Mutating an antibody against a Mesorhizobium regulatory protein

The target is the prophage CP4-57 regulatory protein from Mesorhizobium: MRTTNTFIRRPDVERLTGLKTSSLYEQMKEGNFPRPIKIGAKAVAWRLADVTEWQERKIAQRDSAAA

The starting antibody Fv, numbered sequentially along each chain, is: VH: EVQLVESGGGLVQPGGSLRLSCAASGFTFSNTLINWVRQAPGKGLEWVGEILTVKLIVTTHYAESVKGRFTISRDDSKNSLYLQMNSLKTEDTAVYYCARLSDLIIEDIGNYGYEQPWGQGTTVTVSS VL: DIVMTQTPLSLSVTPGQPASISCKSSQSLLYKDEPDWLNWVLQKPGQSPQRLIYEASNRASGVPDRFSGSGSGTDFTLKISRVEAEDVGVYYCMQTDSLVTFGQGTKLEIK

Backbone model:
Amino acid sequence: MRTTNTFIRRPDVERLTGLKTSSLYEQMKEGNFPRPIKIGAKAVAWRLADVTEWQERKIAQRDSAAA
Amino acid sequence: EVQLVESGGGLVQPGGSLRLSCAASGFTFSNTLINWVRQAPGKGLEWVGEILTVKLIVTTHYAESVKGRFTISRDDSKNSLYLQMNSLKTEDTAVYYCARLSDLIIEDIGNYGYEQPWGQGTTVTVSS
Amino acid sequence: DIVMTQTPLSLSVTPGQPASISCKSSQSLLYKDEPDWLNWVLQKPGQSPQRLIYEASNRASGVPDRFSGSGSGTDFTLKISRVEAEDVGVYYCMQTDSLVTFGQGTKLEIK
């Protein structure tokens, strides 16, 4: 179960999702993107599973609109 | 022990093609960000491109100097990455490394700050 | 495009003396609660590069404590408190905030 313990930092969240930094933070404020957790004193990361679940919802929305 | 090993370098004429390989041992390419970096003779390090793999999602980016000519791909059955280089130019002559450059995706929090492997490099010479 | 500028490009140091290398980025590598996405890499003669410092100031595993990184935002420094013969090579700063960019490199030699 690789992804249940995998963390991803903002630069790779942006690579994975295509979101720019400002859009990422704006969507978190709106409750439309998962929030990160602290993994150290000055370190935050997202659980990878939360980010991939968000992406799956976006893909499903696109596929429904195209159908 | 984690390792990356490049292969496939050689002598090629301008306009030719070559495919480099990067094989991993001690880890897999699932949920990783791997980079290709090159170094021309007597010069500094130059980033060439990257591949981020997360489950079924693959994202690539390239330096402007190679965009449209180079393609990074993966083969999970061989635990390997490839750099397909087309329309080669003399300025592409370099040692090519594959490397994990950062802790931007962390498989286990206990390994944060640990090994970031670089391969030994493979030499590409583009010359008439 | 984040441009990384190193100074000096060449450094000749008496063994046991300190050395300092500067790296400046064209854009801030700091955002909110995040670390600075700045790394230092050493390529010793005839070897592949290896990571020394990550997130501006953290030493990578196995790196001697005579190496230290400091700075934030756009201005970063690598210091070697007492240079040893094994420290010869080329030092690169490298940003990982937006894709990847290397500095030009600083060649360190013993005189």
């Amino acid at each position: 179960m690789r992804t249940t313990n995998t963390f991803i930092r903002r630069p790779d969240v942006e690579r994975l999702t295509g979101l720019k930094t400002s859009s990422l933070y704006e969507q978190m404020k709106e409750g439309n993107f998962p929030r990160p957790i602290k993994i150290g004193a000055k370190a935050v990361a997202w659980r990878l599973a939360d980010v991939t679940e968000w992406q799956e919802r976006k893909i499903a929305q696109r596929d429904s609109a195209a159908a | 022990e984690v390792q990356l090993v490049e292969s496939g370098g050689g002598l090629v004429q301008p306009g030719g093609s070559l495919r480099l390989s990067c094989a991993a041992s001690g880890f897999t390419f699932s949920n990783t960000l791997i980079n290709w970096v090159r170094q021309a003779p007597g010069k500094g390090l130059e980033w060439v491109g990257e591949i981020l793999t997360v489950k079924l999602i693959v994202t690539t980016h390239y330096a402007e100097s190679v965009k449209g000519r180079f393609t990074i791909s993966r083969d999970d059955s061989k635990n390997s990455l490839y750099l397909q280089m087309n329309s080669l130019k003399t300025e592409d002559t370099a040692v090519y490394y594959c490397a994990r450059l950062s802790d931007l995706i962390i498989e286990d929090i206990g390994n944060y700050g640990y090994e970031q492997p670089w391969g030994q490099g493979t030499t590409v010479t583009v010359s008439s | 495009d984040i441009v990384m500028t190193q100074t000096p490009l060449s450094l000749s140091v008496t063994p046991g003396q300190p050395a300092s290398i500067s790296c400046k980025s064209s854009q801030s590598l700091l955002y909110k609660d995040e670390p600075d996405w700045l790394n230092w890499v050493l390529q010793k003669p005839g070897q592949s590069p290896q990571r020394l410092i990550y997130e501006a100031s953290n030493r990578a595993s196995g790196v001697p404590d005579r190496f230290s990184g400091s700075g934030s935002g756009t201005d970063f420094t690598l210091k070697i408190s007492r240079v040893e013969a094994e420290d010869v090579g080329v030092y690169y700063c490298m940003q990982t905030d937006s894709l990847v960019t290397f500095g030009q490199g600083t060649k360190l030699e013993i005189k």

All structures and outcomes here are computed predictions rather than measurements, so real binding may differ.

1. Problem: With the starting design as the baseline, what does VH S30->A/I105->V/I109->L do in CDR-H1 and CDR-H3? Solution: Predicted binding is reduced. VH position 30 stays off the target, VH V105 packs against target I8 where isoleucine only grazes it, and VH L109 still meets target F7 and I39. VH L33 loses its packing with target D12, but these contacts do not clearly explain the decline.

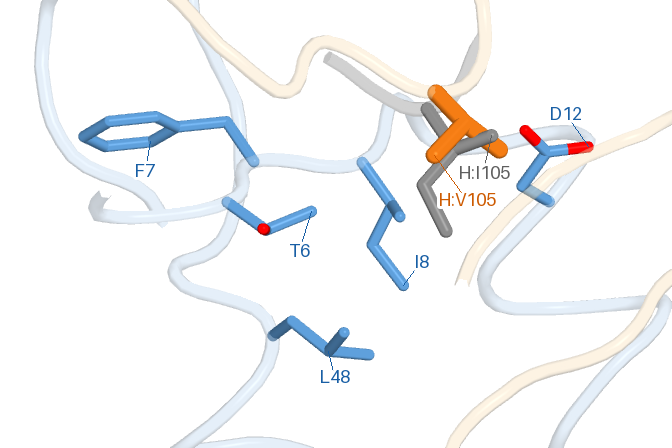
VH I105->V near target F7, I8 and D12, with the old side chain gray, the new one orange and target residues blue. The close-ups each come from a single predicted structure, whose polar contacts are dashed; the text goes by what most predictions agree on, which may be fewer bonds.

2. Problem: How does VH L33->K/L104->Q with VL L99->D fare? Solution: Predicted binding is essentially unchanged. In CDR-H1, VH K33 gives up packing against target R15 and forms a salt bridge to D12, while VL D99 in CDR-L3 pairs with R15. VH Q104 keeps leucine's contacts. Losing VH E50's packing with target R15 and VH Y112's hydrogen bond to target R9 may offset the gains.

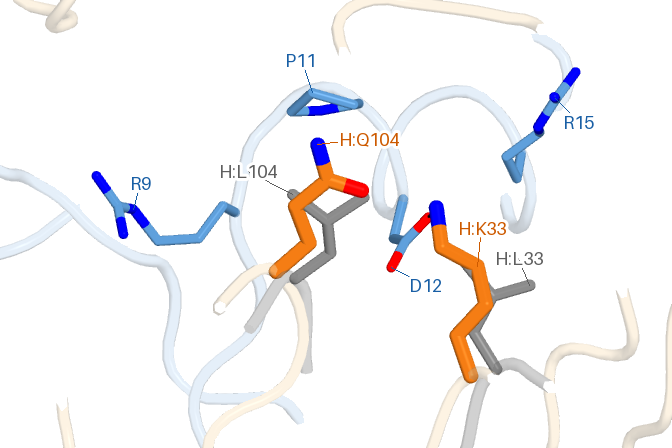
VH L33->K/L104->Q beside target R9, P11, D12 and R15.

3. Problem: What follows from VH E50->R/L52->R in CDR-H2 with VL Y31->W in CDR-L1? Solution: Predicted affinity is far lower, and the mutant cannot be placed reliably. In the baseline, VH E50 pairs with target R15, VH L52 lies against target R15 and L16, and VL Y31 meets target T21 and Y25. The new arginines plausibly repel R15.

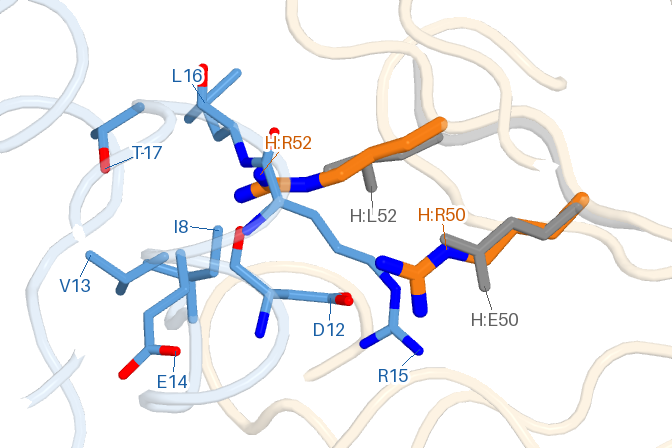
VH E50->R/L52->R laid onto the baseline pose, near target D12, R15 and L16.

4. Problem: What about VH L52->P/L104->E? Solution: Predicted binding is sharply reduced, with no dependable pose. Proline may distort CDR-H2 and remove leucine's packing. Glutamate puts a negative charge where VH L104 touches target R9, P11 and the acidic D12, so either mutation could contribute.

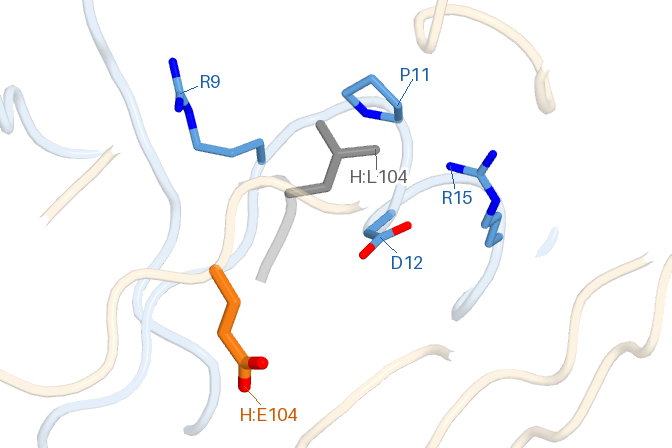
VH L104->E laid onto the baseline pose, near target R9, P11 and D12.

5. Problem: Where does VH L52->N with VL L99->W lead? Solution: To much lower predicted affinity and an uncertain complex. Polar asparagine seems a poor partner for target L16, and tryptophan may crowd the spot where VL L99 just brushes target R15.

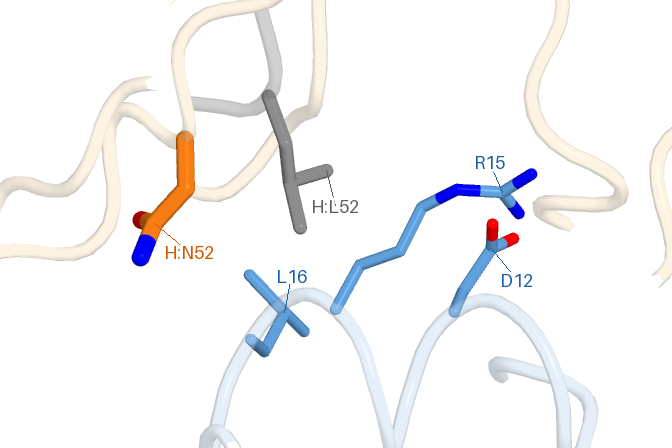
VH L52->N with target D12, R15 and L16.

6. Problem: How does CDR-H2 respond to VH E50->D/L52->A/T59->D? Solution: Predicted binding is greatly reduced, and no convincing arrangement emerges. The shorter VH D50 may fail to reach target R15, and alanine offers little surface to target L16. The effect of an acid replacing VH T59, at the fringe of R15, is unclear.

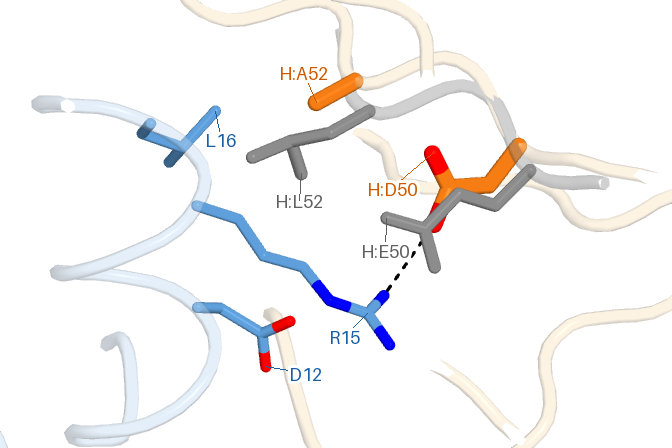
VH E50->D/L52->A with target D12, R15 and L16.

7. Problem: What happens with VH E50->D/L52->V and, in CDR-L2, VL E55->I? Solution: Predicted affinity is again far lower, with the pose unresolved. Both VH side chains shorten beside target R15, and isoleucine cannot reproduce VL E55's salt bridge to target R9. The individual costs cannot be separated.

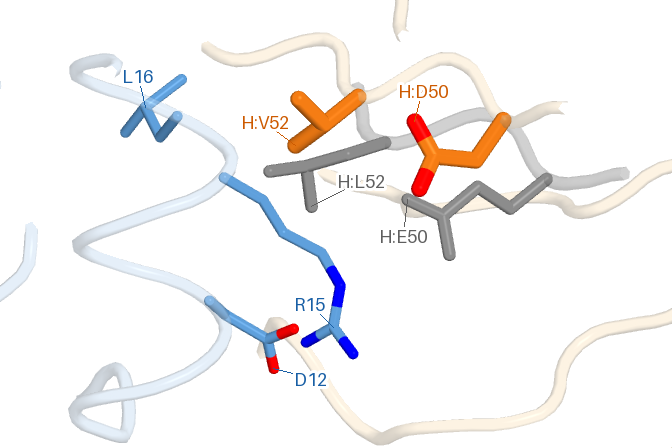
VH E50->D/L52->V beside target D12, R15 and L16.

8. Problem: How does VH N31->S with VL Y31->F/D97->S compare? Solution: Predicted binding holds about level. VH position 31 remains peripheral. VL F31 keeps the ring against target T21 and Y25 and adds R10. That may balance the loss of VL D97's salt bridge to R10, from CDR-L3, and of VL E34's hydrogen bond to Y25.

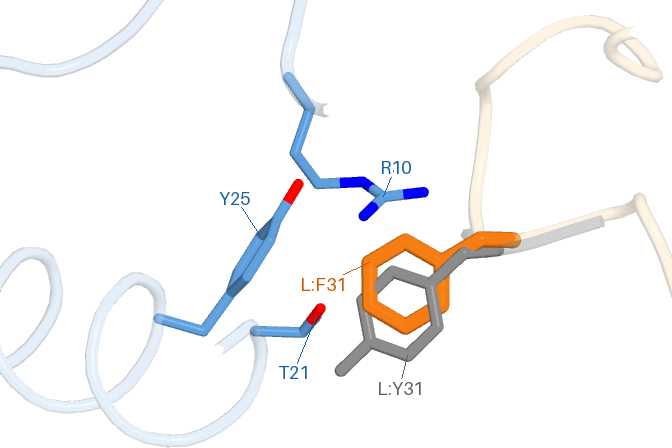
VL Y31->F with target R10, T21 and Y25.

9. Problem: What does VH I106->W with VL P35->W/T96->W do? Solution: It strongly reduces predicted binding and leaves no trustworthy pose. In the baseline, VH I106 shares a backbone hydrogen bond with target strand residue F7, while VL P35 skims target R9 and K42 and VL T96 skims target P11. The tryptophans may be too bulky for these spaces.

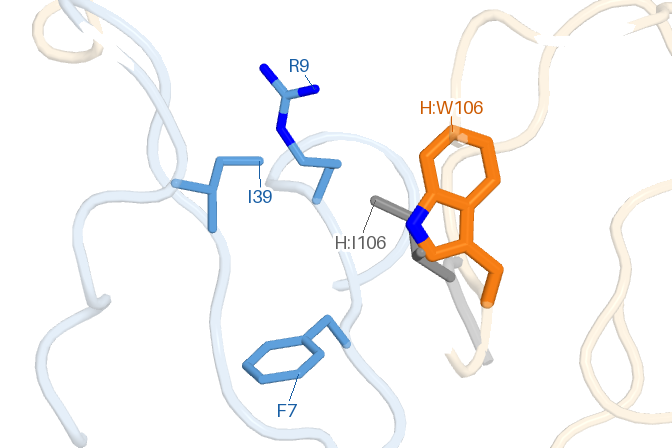
VH I106->W with target F7, R9 and I39.

10. Problem: What comes of VH L33->R with VL Y31->K? Solution: There is little change in predicted affinity. VH R33 gains a salt bridge to target D12, but VH E50 loses its own to target R15, suggesting an even trade. VL K31 abandons target T21 and Y25, while VH D103 and Y112 pick up target R9 and I39, respectively.

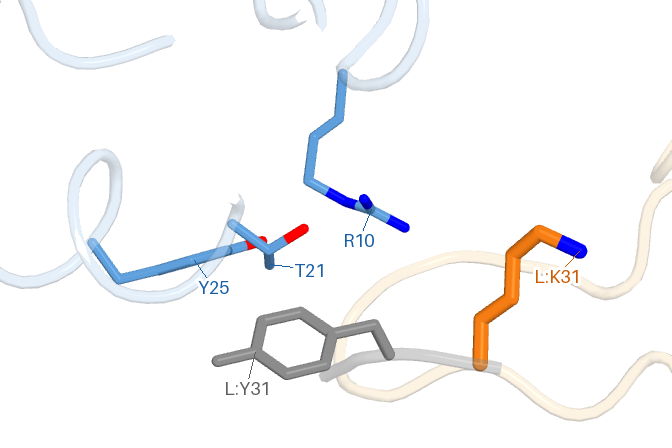
VL Y31->K with target R10, T21 and Y25.

11. Problem: How does VH L104->Q fare alongside VL E34->T in CDR-L1? Solution: Predicted binding is reduced. VH Q104 keeps its backbone bond to target R9 but stops packing against it. VL T34 still touches target R10, without glutamate's salt bridge there or its hydrogen bond to target Y25. Losing that acid may matter, though it is not tested alone.

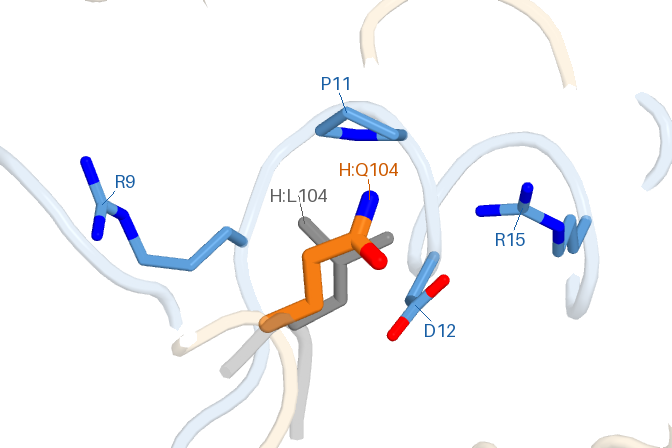
VH L104->Q with target R9, P11 and D12.

12. Problem: What is the effect of VH L52->Y with VL D97->E? Solution: Predicted affinity is much lower, and the placement is unreliable. Tyrosine may overfill leucine's space beside target R15 and L16, and the longer acid may pair less well with target R10.

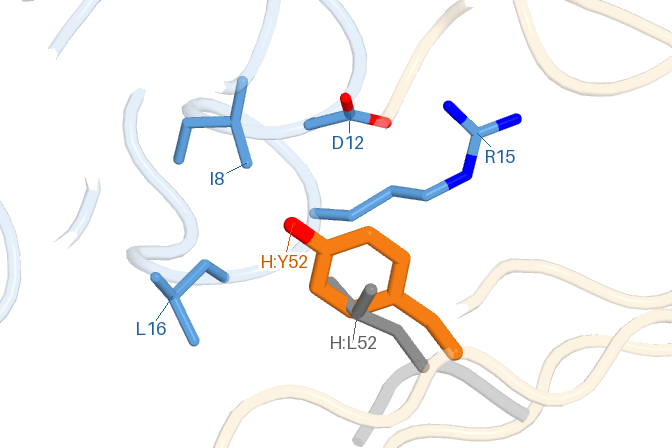
VH L52->Y with target I8, D12, R15 and L16.

13. Problem: What about VH L104->G/I109->L with VL K32->P? Solution: Predicted binding is improved, and this mutant becomes the baseline. VH G104 sheds its packing against target R9, P11 and D12 but keeps the backbone bond to R9, which VH I106 now leans against. VH L109 retains target F7 and I39. VL P32 largely releases target Y25, and VL Y31 swaps Y25 for target R10. Glycine and proline may let the loops settle differently, but no single mutation can be credited.

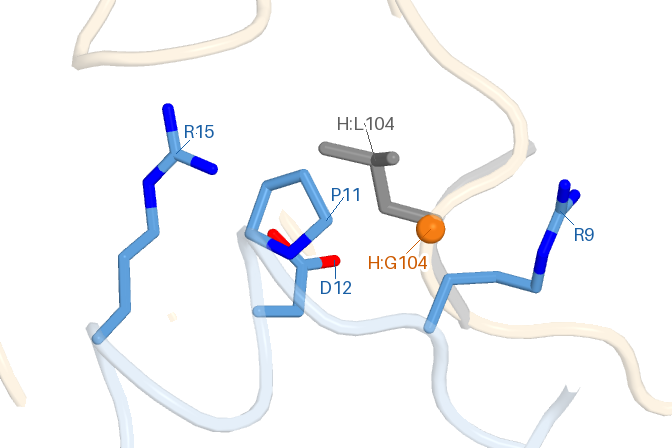
VH L104->G with target R9, P11 and D12.

14. Problem: How does VH I105->M with VL D33->M/E55->W compare with this baseline? Solution: Predicted affinity is lower. VH M105 keeps target I8 and D12 and adds L48. VL M33, replacing a loosely engaged aspartate, rests against target K38 and V44 and bonds to V44's backbone. However, VL W55 contacts target R9 without a salt bridge, a loss that may outweigh the extra packing.

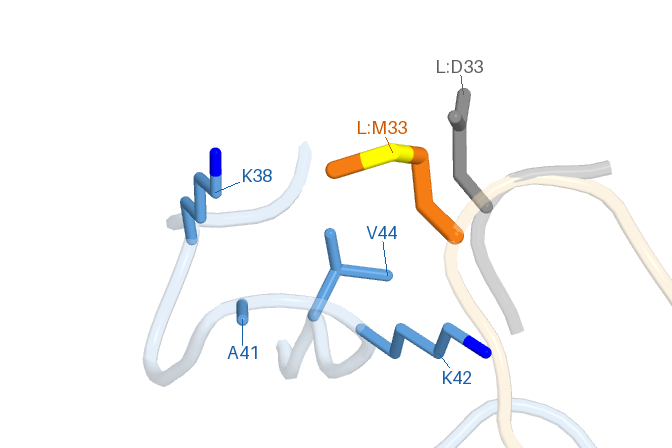
VL D33->M with target K38, K42 and V44.

15. Problem: What does VH Y112->I in CDR-H3 with VL W37->Y in CDR-L1 do? Solution: Predicted affinity is higher, and both mutations join the baseline. VH position 112 stays marginal, and VL Y37 covers target R9 and P11 as tryptophan does. VL P35 gains packing with target A43, while VH I106 loses it with target R9. Smaller side chains may ease the fit, though the contacts give no clear explanation.

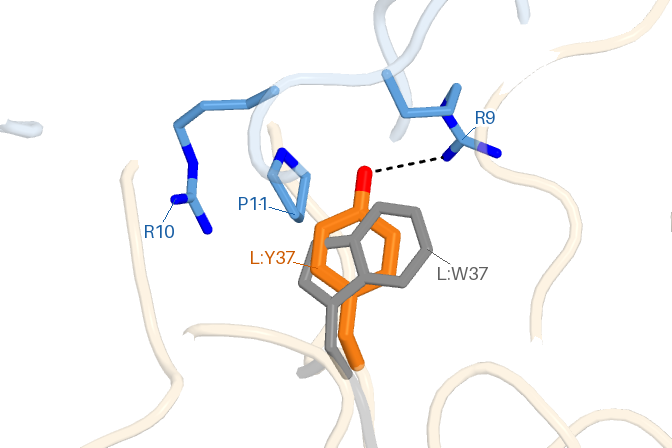
VL W37->Y with target R9, R10 and P11.

16. Problem: What follows from VH I57->R/Y114->R with VL Y31->H? Solution: Predicted binding is about the same. In CDR-H2, VH R57 exchanges packing against target L16 for a hydrogen bond to target Q55, while VH position 114 stays out of contact. VL H31 leaves target T21 and adds a hydrogen bond to target R10. Polar contacts apparently compensate for lost packing.

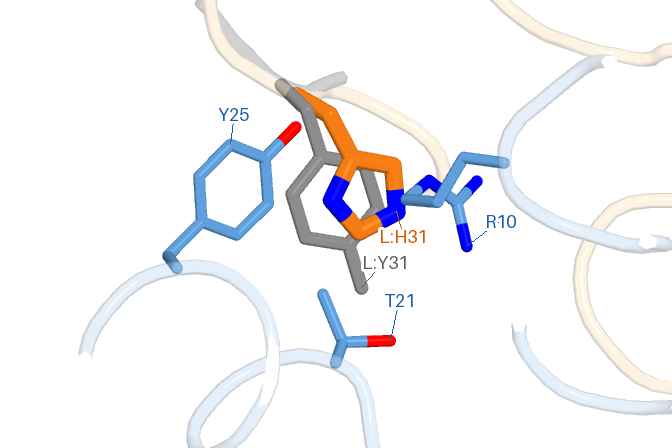
VL Y31->H with target R10, T21 and Y25.

The best design is mutant 15, carrying VH L104->G/I109->L/Y112->I and VL K32->P/W37->Y. Its predicted binding is greatly improved over the start, with moderate confidence in the modelled interface.

Its sequence is: VH: EVQLVESGGGLVQPGGSLRLSCAASGFTFSNTLINWVRQAPGKGLEWVGEILTVKLIVTTHYAESVKGRFTISRDDSKNSLYLQMNSLKTEDTAVYYCARLSDGIIEDLGNIGYEQPWGQGTTVTVSS VL: DIVMTQTPLSLSVTPGQPASISCKSSQSLLYPDEPDYLNWVLQKPGQSPQRLIYEASNRASGVPDRFSGSGSGTDFTLKISRVEAEDVGVYYCMQTDSLVTFGQGTKLEIK

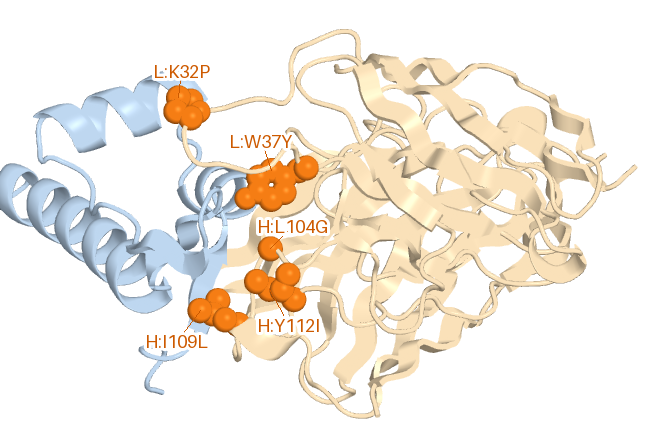
The final complex, with the target pale blue, the binder pale orange and side chains that differ from the start as orange spheres.

What does this target want from a binder? The predictions favor acids facing its arginines: VH E50 at target R15, VL E55 at target R9, and VL E34 and D97 at target R10, although D97 can be lost alongside other changes. They also favor aliphatic side chains around target L16, from VH L52, V54 and I57, and against target F7 and I39, from VH L109. VH G104 and I106 hold the target strand through their backbones, so position 104 needs no side chain, while the rings of VL Y31 and Y37 cover target R9 to P11.

Above all, the predictions favor keeping VH L52: every mutant replacing it fares far worse, though each carries other mutations too. They also argue against reversing or shortening VH E50, removing the acids at VL 34 and 55, and adding several tryptophans at once.